The target is a bacterial DUF3703 domain-containing protein.

Target sequence: MATLFLPAVLRPPYYAELAAARAAYLRQEPATAFHHLERAHVLGQRWAFPHTQVHLLMLRHGLRIGSRREVLGQIPRVMLGFLGSLVGRVPIGNTGGANVPAEQPMPIPADLEAWLRLD

Starting minibinder sequence: MMTKAERRFERAVLRIMIILHFLLLRRGIKALDPDFFEPDNPDFQEYKRYMRDPAAPLLIPDPSDPDYEEAVAEFYGDFLPLLDRMLENA

Co-folded model of the target and the binder:
């Protein structure tokens, strides 16, 4: 199914953001790590598996920082995000965190938009 | 810094969520593509590679994490066999 897997052109920037998030956690900079997860969400939200992967990582973030809001907000997002991507109904540019409305489209940063245009 | 118990709890929560995600995948995908779980379906083979790819592990911390070896053993020794059994019944 065409909506499941991240296109090859988007894999380098997507996994670079995940690697940067991991590096930020190792530096004990969780806010920086979450920013990279938000960018990965923007890149991957149109495809069901990367969209779910980012929300699972955001759930993990909430557990790491002790945020009940993030943990409880990410549980439904894991399930609904997968379904939304599967049927092609996602709020384009949404950063994915519990701090934003789940259905709100948002402006895409120019560097990420450049990658998304290549898809 | 998280304790060892807290890191194990984190992995358990993520494992449960992945299992729930698989149950949704099984039901939802079969409704949209009844042949998805056929052994020669390229998307199913790619899904299996995705779930086993150590480069994108949700449950395996990086090599410098104090739990790395335990997380690797749990993933390959416990979690993947469970997923394989679930896929056999799809």
């Amino acid at each position: 199914m065409a909506t499941l897997f991240l296109p090859a052109v988007l894999r380098p920037p997507y996994y670079a953001e995940l690697a940067a998030a991991r590096a930020a956690y190792l530096r004990q900079e969780p806010a920086t790590a979450f920013h990279h997860l938000e960018r990965a969400h923007v890149l991957g939200q149109r495809w069901a598996f990367p969209h779910t992967q980012v929300h699972l990582l955001m759930l993990r973030h909430g557990l790491r920082i002790g945020s009940r809001r993030e943990v409880l907000g990410q549980i439904p997002r894991v399930m609904l995000g997968f379904l939304g991507s599967l049927v092609g109904r996602v709020p384009i540019g949404n950063t994915g965190g519990a701090n934003v409305p789940a259905e709100q489209p948002m402006p895409i940063p120019a560097d990420l938009e450049a990658w998304l245009r290549l898809d | 810094m998280m304790t060892k118990a807290e890191r194990r709890f984190e992995r358990a929560v993520l494992r449960i969520m992945i299992i729930l995600h698989f149950l949704l995948l099984r039901r939802g995908i079969k409704a949209l593509d009844p042949d998805f779980f056929e052994p020669d379906n390229p998307d199913f083979q790619e899904y299996k590679r995705y779930m086993r790819d150590p480069a994108a592990p949700l449950l395996i911390p990086d090599p410098s994490d104090p739990d790395y070896e335990e997380a690797v053993a749990e993933f390959y020794g416990d979690f993947l066999p469970l997923l394989d059994r679930m896929l056999e019944n799809a």

All structures and effects described here are computed predictions, with no binding measurements behind them.

## Mutant 1: His21→Phe and Tyr47→Phe

Making His21→Phe and Tyr47→Phe in the starting binder is predicted to leave binding about the same. His21, in the first helix, rests against target Thr52 and Phe82, and its replacement also reaches target Phe49 and Met79. In the second helix, either ring at position 47 meets target Phe49. The added contacts bring no net predicted gain, so the starting design stays.

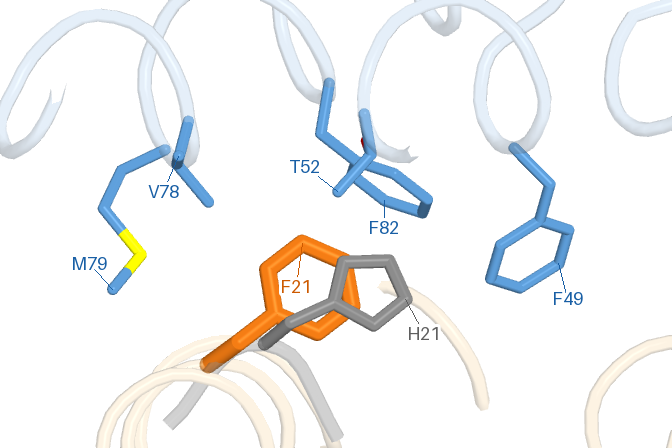
His21→Phe, with the old side chain in gray, the new one in orange and target Phe49, Thr52, Val78, Met79 and Phe82 in blue. Only one of the repeated predictions is pictured each time, with dashes for its possible hydrogen bonds; only those that persist from model to model count as bonds in the text.

## Mutant 2: Glu10→Tyr

Glu10→Tyr is predicted to diminish binding sharply. On the binder's first helix, Glu10 lies against target Arg60 and forms a salt bridge with target Arg64. Tyrosine has no negative charge to offer these arginines, which may be why the mutant cannot be placed reliably on the target.

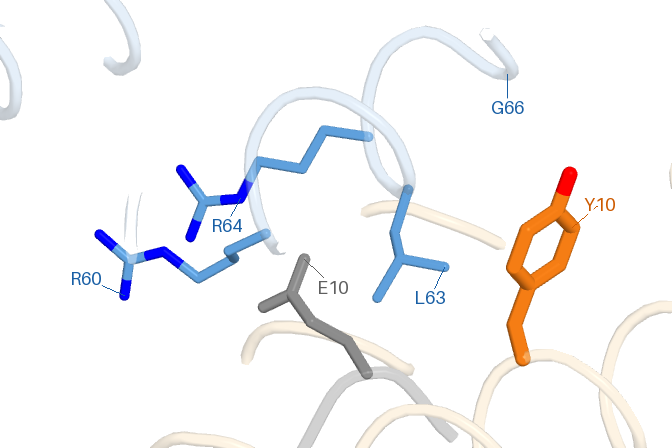
Glu10→Tyr, laid onto the earlier pose beside target Arg60, Leu63 and Arg64.

## Mutant 3: Gly28→Ala and Pro57→Gln

The predicted effect of Gly28→Ala with Pro57→Gln is strongly positive. Neither original residue contacts the target consistently. Ala28, in the first helix, now grazes target Phe82, Leu83 and Leu86. Gln57, in the second, hydrogen-bonds to target Gln53 and, through its backbone, to target Arg60. Hydrogen bonds also appear from binder His21 to target Thr52 and from the binder's Leu58 backbone to Arg60.

Replacing glycine and proline may steady the helices as well, although the credit cannot be divided between the mutations. Both are carried forward in the best design so far.

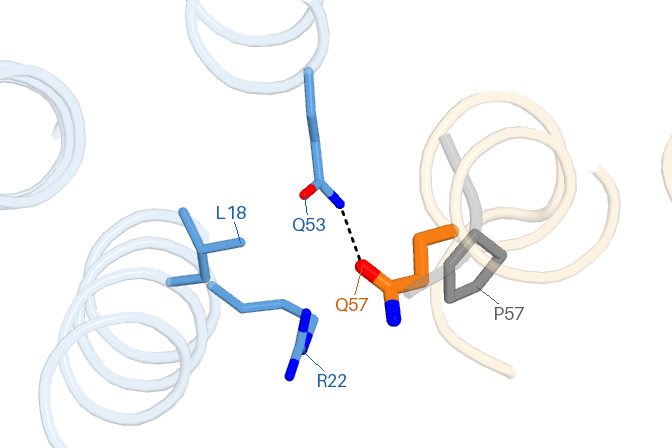
Pro57→Gln near target Leu18, Arg22 and Gln53.

## Mutant 4: Tyr47→Phe

On its own, Tyr47→Phe is predicted to be very harmful. Binder Tyr47 leans on target Phe49, and removing just its hydroxyl leaves the binder's placement uncertain. That contact does not explain the loss. The same mutation is tolerated alongside His21→Phe in the starting design, so its effect may depend on the surrounding sequence.

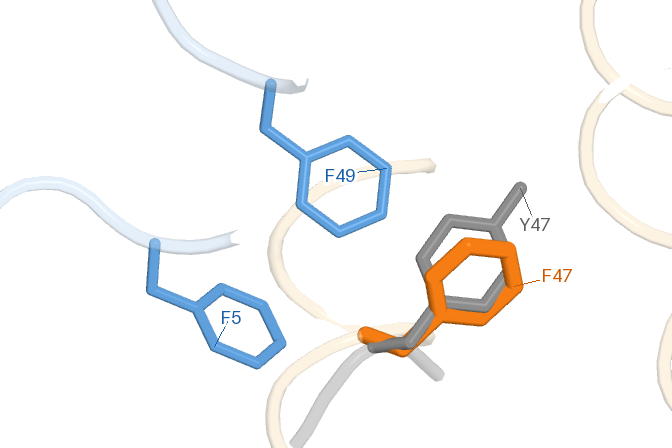
Tyr47→Phe with target Phe5 and Phe49.

## Mutant 5: Gln57→Lys

Gln57→Lys has a strongly negative predicted effect. The glutamine's hydrogen bonds to target Gln53 and Arg60 give way to glancing contacts with target Arg22 and Arg60. Lysine probably suits this site poorly because it sacrifices those bonds while bringing a positive charge toward positive neighbors.

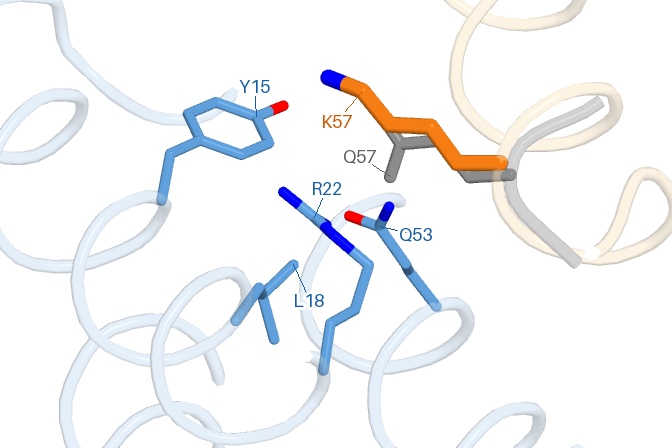
Gln57→Lys among target Tyr15, Leu18, Arg22 and Gln53.

## Mutant 6: Leu24→Phe and Asp62→Ser

Together, Leu24→Phe and Asp62→Ser are predicted to diminish binding. On the first helix, Phe24 keeps the leucine's contacts with target Met79 and Leu83 and adds Leu80. In a binder loop, Ser62 loses the aspartate's contact with target Leu26. Nearby contacts change too, with binder Ile29 leaving target Leu86. The larger ring may disturb its neighbors, but either mutation could be responsible.

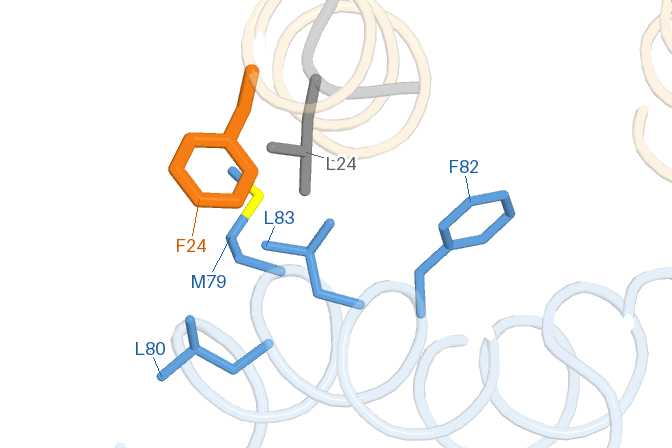
Leu24→Phe beside target Met79, Leu80, Phe82 and Leu83.

## Mutant 7: Glu10→Arg

Glu10→Arg is predicted to be very harmful. It reverses the charge that pairs with target Arg64, close to target Arg60, and no dependable bound arrangement emerges. Since neutral tyrosine also fares badly here, the likeliest reading is that this position needs its negative charge.

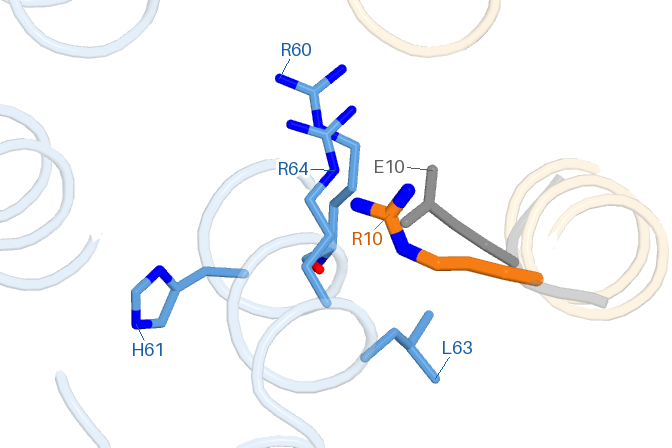
Glu10→Arg, superimposed on the earlier pose near target Arg60, His61, Leu63 and Arg64.

## Mutant 8: Asp43→Phe

For Asp43→Phe, the predicted effect is strongly negative. Asp43, on the binder's second helix, hydrogen-bonds to the backbone of target Met1. A phenylalanine side chain cannot make that bond and needs much more room, either of which could explain why the modelled complex becomes unreliable.

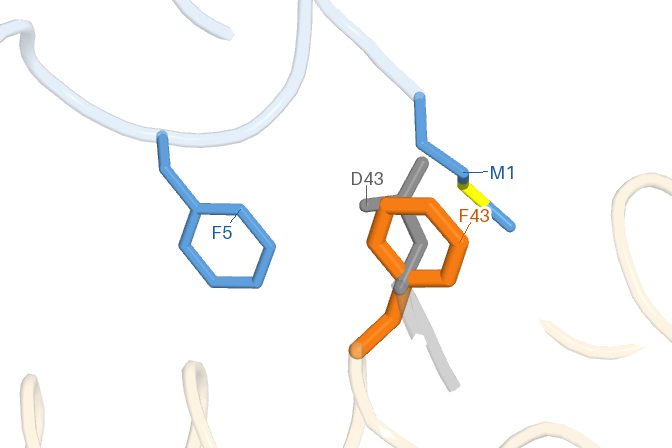
Asp43→Phe next to target Met1 and Phe5.

## Mutant 9: Leu14→Lys and Leu20→Phe

The first-helix pair Leu14→Lys and Leu20→Phe is predicted to diminish binding greatly. Leu14 nestles against target Leu59 and Arg60, whereas Lys14 meets target Leu56 and puts its charge near Arg60. Phe20 turns a faint contact with target Met79 into packing against Met79 and Leu80.

The binder shifts, and its Glu10 switches salt-bridge partners from target Arg64 to Arg60. Repulsion at Lys14 is a plausible cause, though this pair does not isolate it.

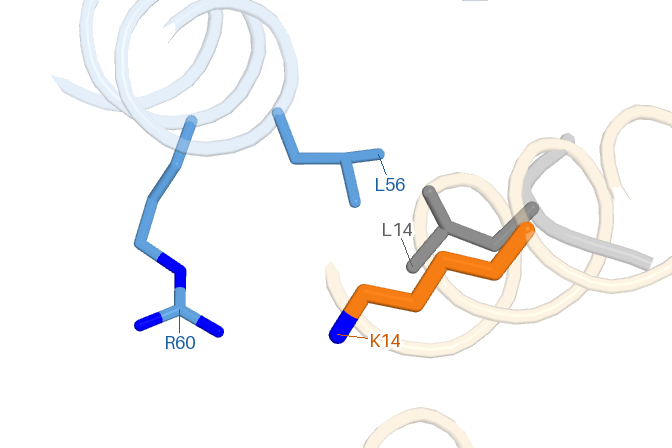
Leu14→Lys by target Leu56 and Arg60, with the old binder laid onto the new pose.

## Mutant 10: Phe9→Trp and Ala28→Ile

Combining Phe9→Trp with Ala28→Ile is predicted to be harmful. Neither ring at binder position 9 holds a steady target contact here. Ile28 presses on target Leu83, where alanine lightly touches Phe82, Leu83 and Leu86. Meanwhile, binder Leu24, Leu25 and Ile29 lose contact with target Leu83, Phe49 and Phe82, respectively. This suggests crowding by the branched isoleucine, without ruling out an effect of the tryptophan.

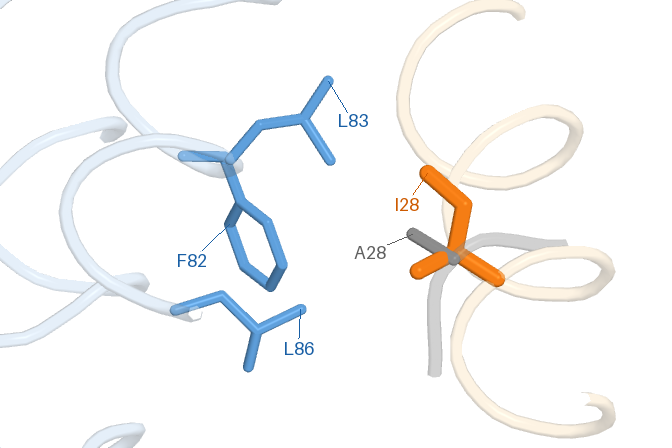
Ala28→Ile facing target Phe82, Leu83 and Leu86.

## Mutant 11: Glu46→Gln

Glu46→Gln is predicted to diminish binding severely. Both side chains lie against target Phe5 from the binder's second helix, so the contacts do not account for the result. Target Arg11 is nearby, and losing a negative charge that attracts it is one possible reason.

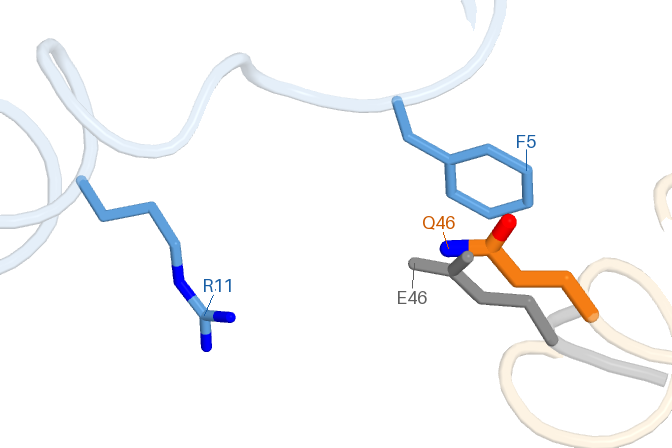
Glu46→Gln with target Phe5 and Arg11.

## Mutant 12: Met17→Trp

A large negative effect is predicted for Met17→Trp. From the first helix, Met17 fits among target Leu59, Ile75 and Val78. Tryptophan keeps only Ile75 of these and adds target Met79, while the salt bridge from binder Glu10 to target Arg64 disappears. A flexible chain seems to fit this hydrophobic patch better than a broad, rigid ring.

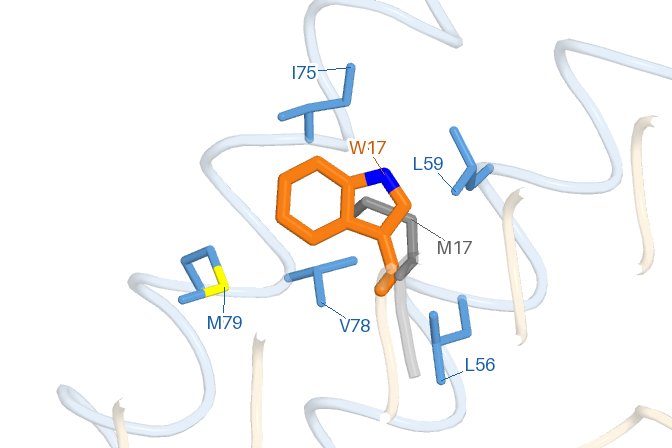
Met17→Trp amid target Leu56, Leu59, Ile75, Val78 and Met79.

## Mutant 13: Leu25→Ala

Leu25→Ala is predicted to boost binding. Leu25, in the first helix, touches target Phe49 and Phe82, and alanine retains only Phe82. Binder Leu20 now settles against target Met79, and binder Ile29 trades target Leu86 for Leu4.

The smaller side chain may let the helix seat more comfortably, even though binder His21 loses its hydrogen bond to target Thr52. Ala25 joins Ala28 and Gln57 in the best design so far.

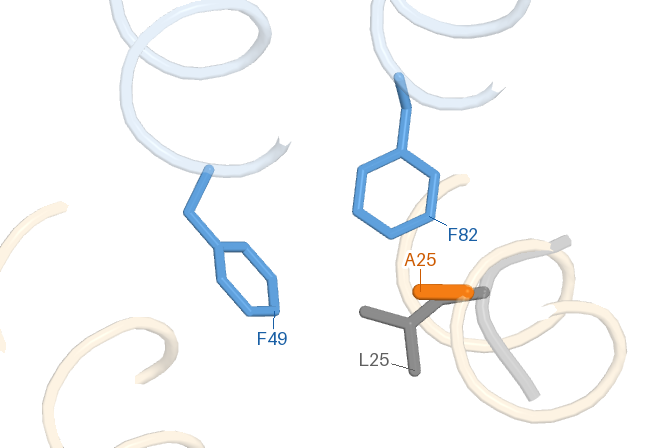
Leu25→Ala beside target Phe49 and Phe82.

## Mutant 14: Met51→Lys

Met51→Lys is predicted to be very harmful. Met51, on the second helix, only brushes target Phe49, and lysine finds no lasting partner. Farther away, binder Gln57 loses its hydrogen bond to target Gln53, and binder Asp62 leaves target Leu26. The effect may be indirect, with methionine helping to hold this part of the binder in shape.

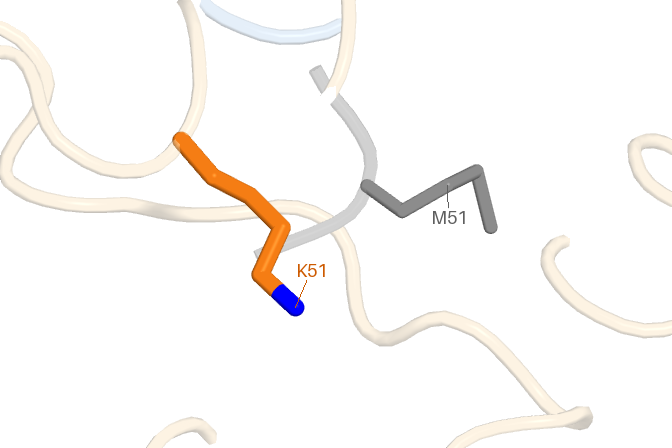
Met51→Lys, with the old binder laid onto the new pose and no target residue near enough to draw.

## Mutant 15: Ile29→Ala and Tyr50→Leu

With Ile29→Ala and Tyr50→Leu, the predicted effect is strongly negative. Ile29, on the first helix, contacts target Met1, Leu4 and Phe82, while Tyr50, on the second, contacts target Phe5 and Phe49. Shrinking both leaves no trustworthy model of the complex. Lost hydrophobic packing is a likely cause, but each mutation's share is unknown.

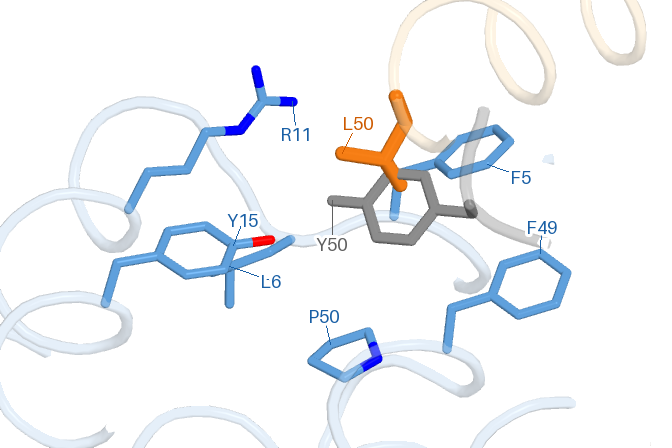
Tyr50→Leu, overlaid on the earlier pose near target Phe5, Arg11, Tyr15 and Phe49.

## Mutant 16: Glu46→Pro

Glu46→Pro is predicted to diminish binding sharply. The glutamate rests on target Phe5, whereas the proline mutant has no well-defined position on the target. Proline can disrupt a helix, but helix-compatible glutamine also does badly here, so the missing charge may be the common cause.

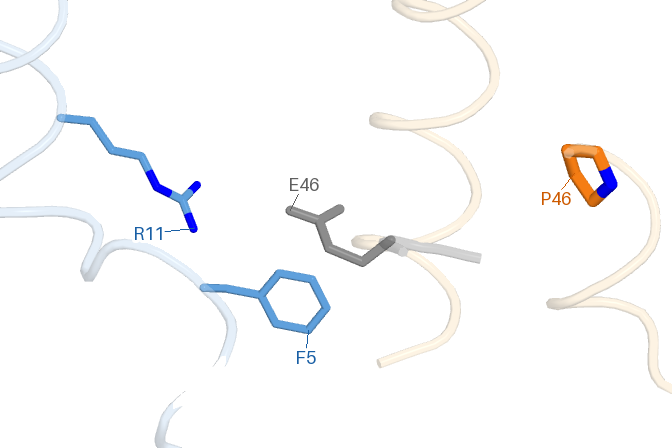
Glu46→Pro, placed on the earlier pose next to target Phe5 and Arg11.

## Mutant 17: Pro54→Leu

Pro54→Leu is predicted to be helpful. Pro54, in the second helix, touches target Gln53, and leucine keeps that contact while extending to target Leu56. Elsewhere, binder Phe9 gains target Leu63 and binder Tyr50 loses target Phe5, among other adjustments. Leucine's longer hydrophobic reach and its ease in a helix could both contribute. It becomes part of the best design so far.

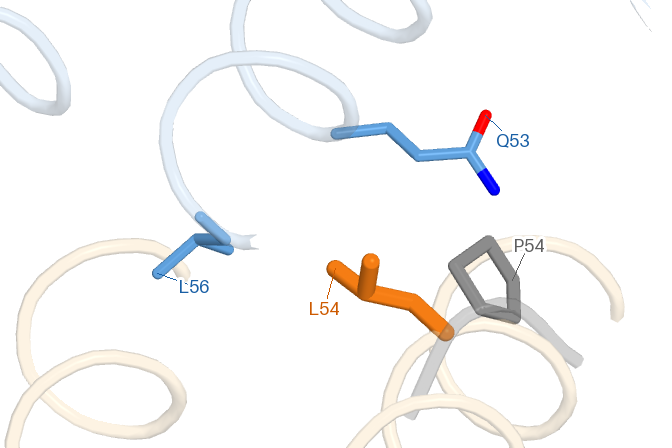
Pro54→Leu against target Gln53 and Leu56.

## Mutant 18: Tyr50→Trp and Asp62→Met

Tyr50→Trp with Asp62→Met is predicted to be harmless, with no clear gain. Trp50 still lies on target Phe49 but lacks the tyrosine's hydrogen bond to that residue's backbone. Met62 keeps the binder loop's contact with target Leu26 and adds target Arg22. These changes may be minor or may cancel, and neither mutation is kept.

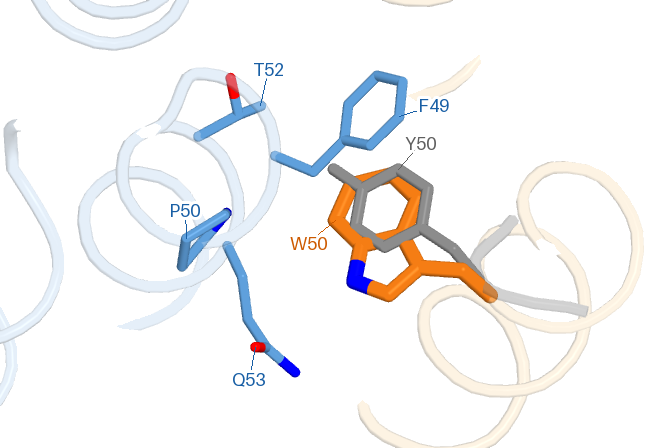
Tyr50→Trp near target Phe49, Pro50, Thr52 and Gln53.

## Mutant 19: Ile29→Val

The predicted effect of Ile29→Val is roughly neutral. Binder Ile29 reaches target Leu4, Phe49 and Phe82, while the shorter valine reaches only Leu4. The lost contacts appear dispensable, perhaps because other binder residues also cover those rings. Isoleucine stays.

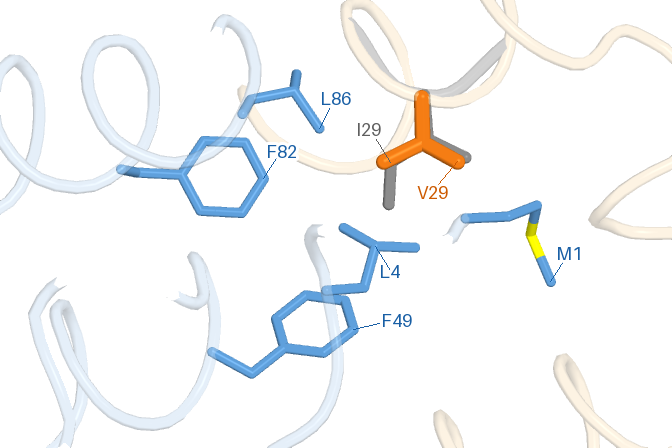
Ile29→Val among target Met1, Leu4, Phe49, Phe82 and Leu86.

## What the predictions favor

The best design overall is mutant 17, which carries Leu25→Ala, Gly28→Ala, Pro54→Leu and Pro57→Gln. It is predicted to bind far better than the starting design, and its interface is modelled with confidence.

Final sequence: MMTKAERRFERAVLRIMIILHFLLARRAIKALDPDFFEPDNPDFQEYKRYMRDLAAQLLIPDPSDPDYEEAVAEFYGDFLPLLDRMLENA

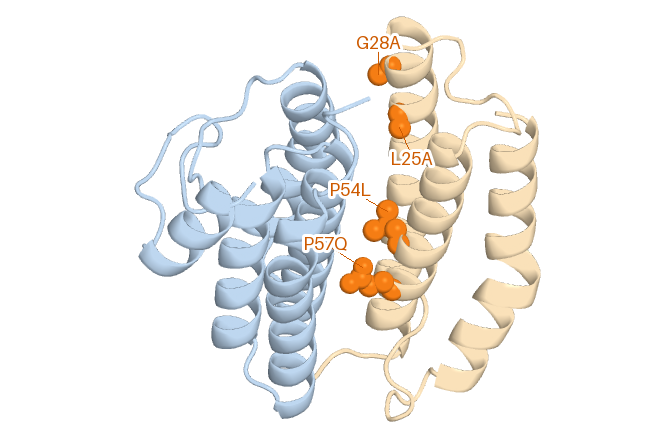
The whole final complex, with the target in pale blue, the binder in pale orange and side chains that differ from the start as orange spheres.

The predictions favor a first helix that covers the target's hydrophobic surface with carefully sized side chains. Binder Leu14 and flexible Met17 meet target Leu59, while binder Leu20, His21 and Leu24 cover the area around target Met79 and Phe82. Small alanines suit binder positions 25 and 28, although only the change at 25 is tested alone. Position 29 accepts isoleucine or valine.

On the second helix, they favor Tyr47 and a large aromatic residue at position 50 against target Phe49, with methionine kept at 51. Leu54 supplies packing against target Leu56, and Gln57 supplies a hydrogen bond to target Gln53. Acidic binder residues complete the interface: Glu10 pairs with target Arg64, Glu46 pairs with target Arg11 in the final model, and Asp43 sits by the target's N-terminal loop.

The predictions argue against removing those acids, placing positive charges near target Arg60 and Arg64, or putting proline into the second helix. Extra bulk is also disfavored at binder position 17, and probably at 28, where a larger side chain appears to cost its neighbors their contacts.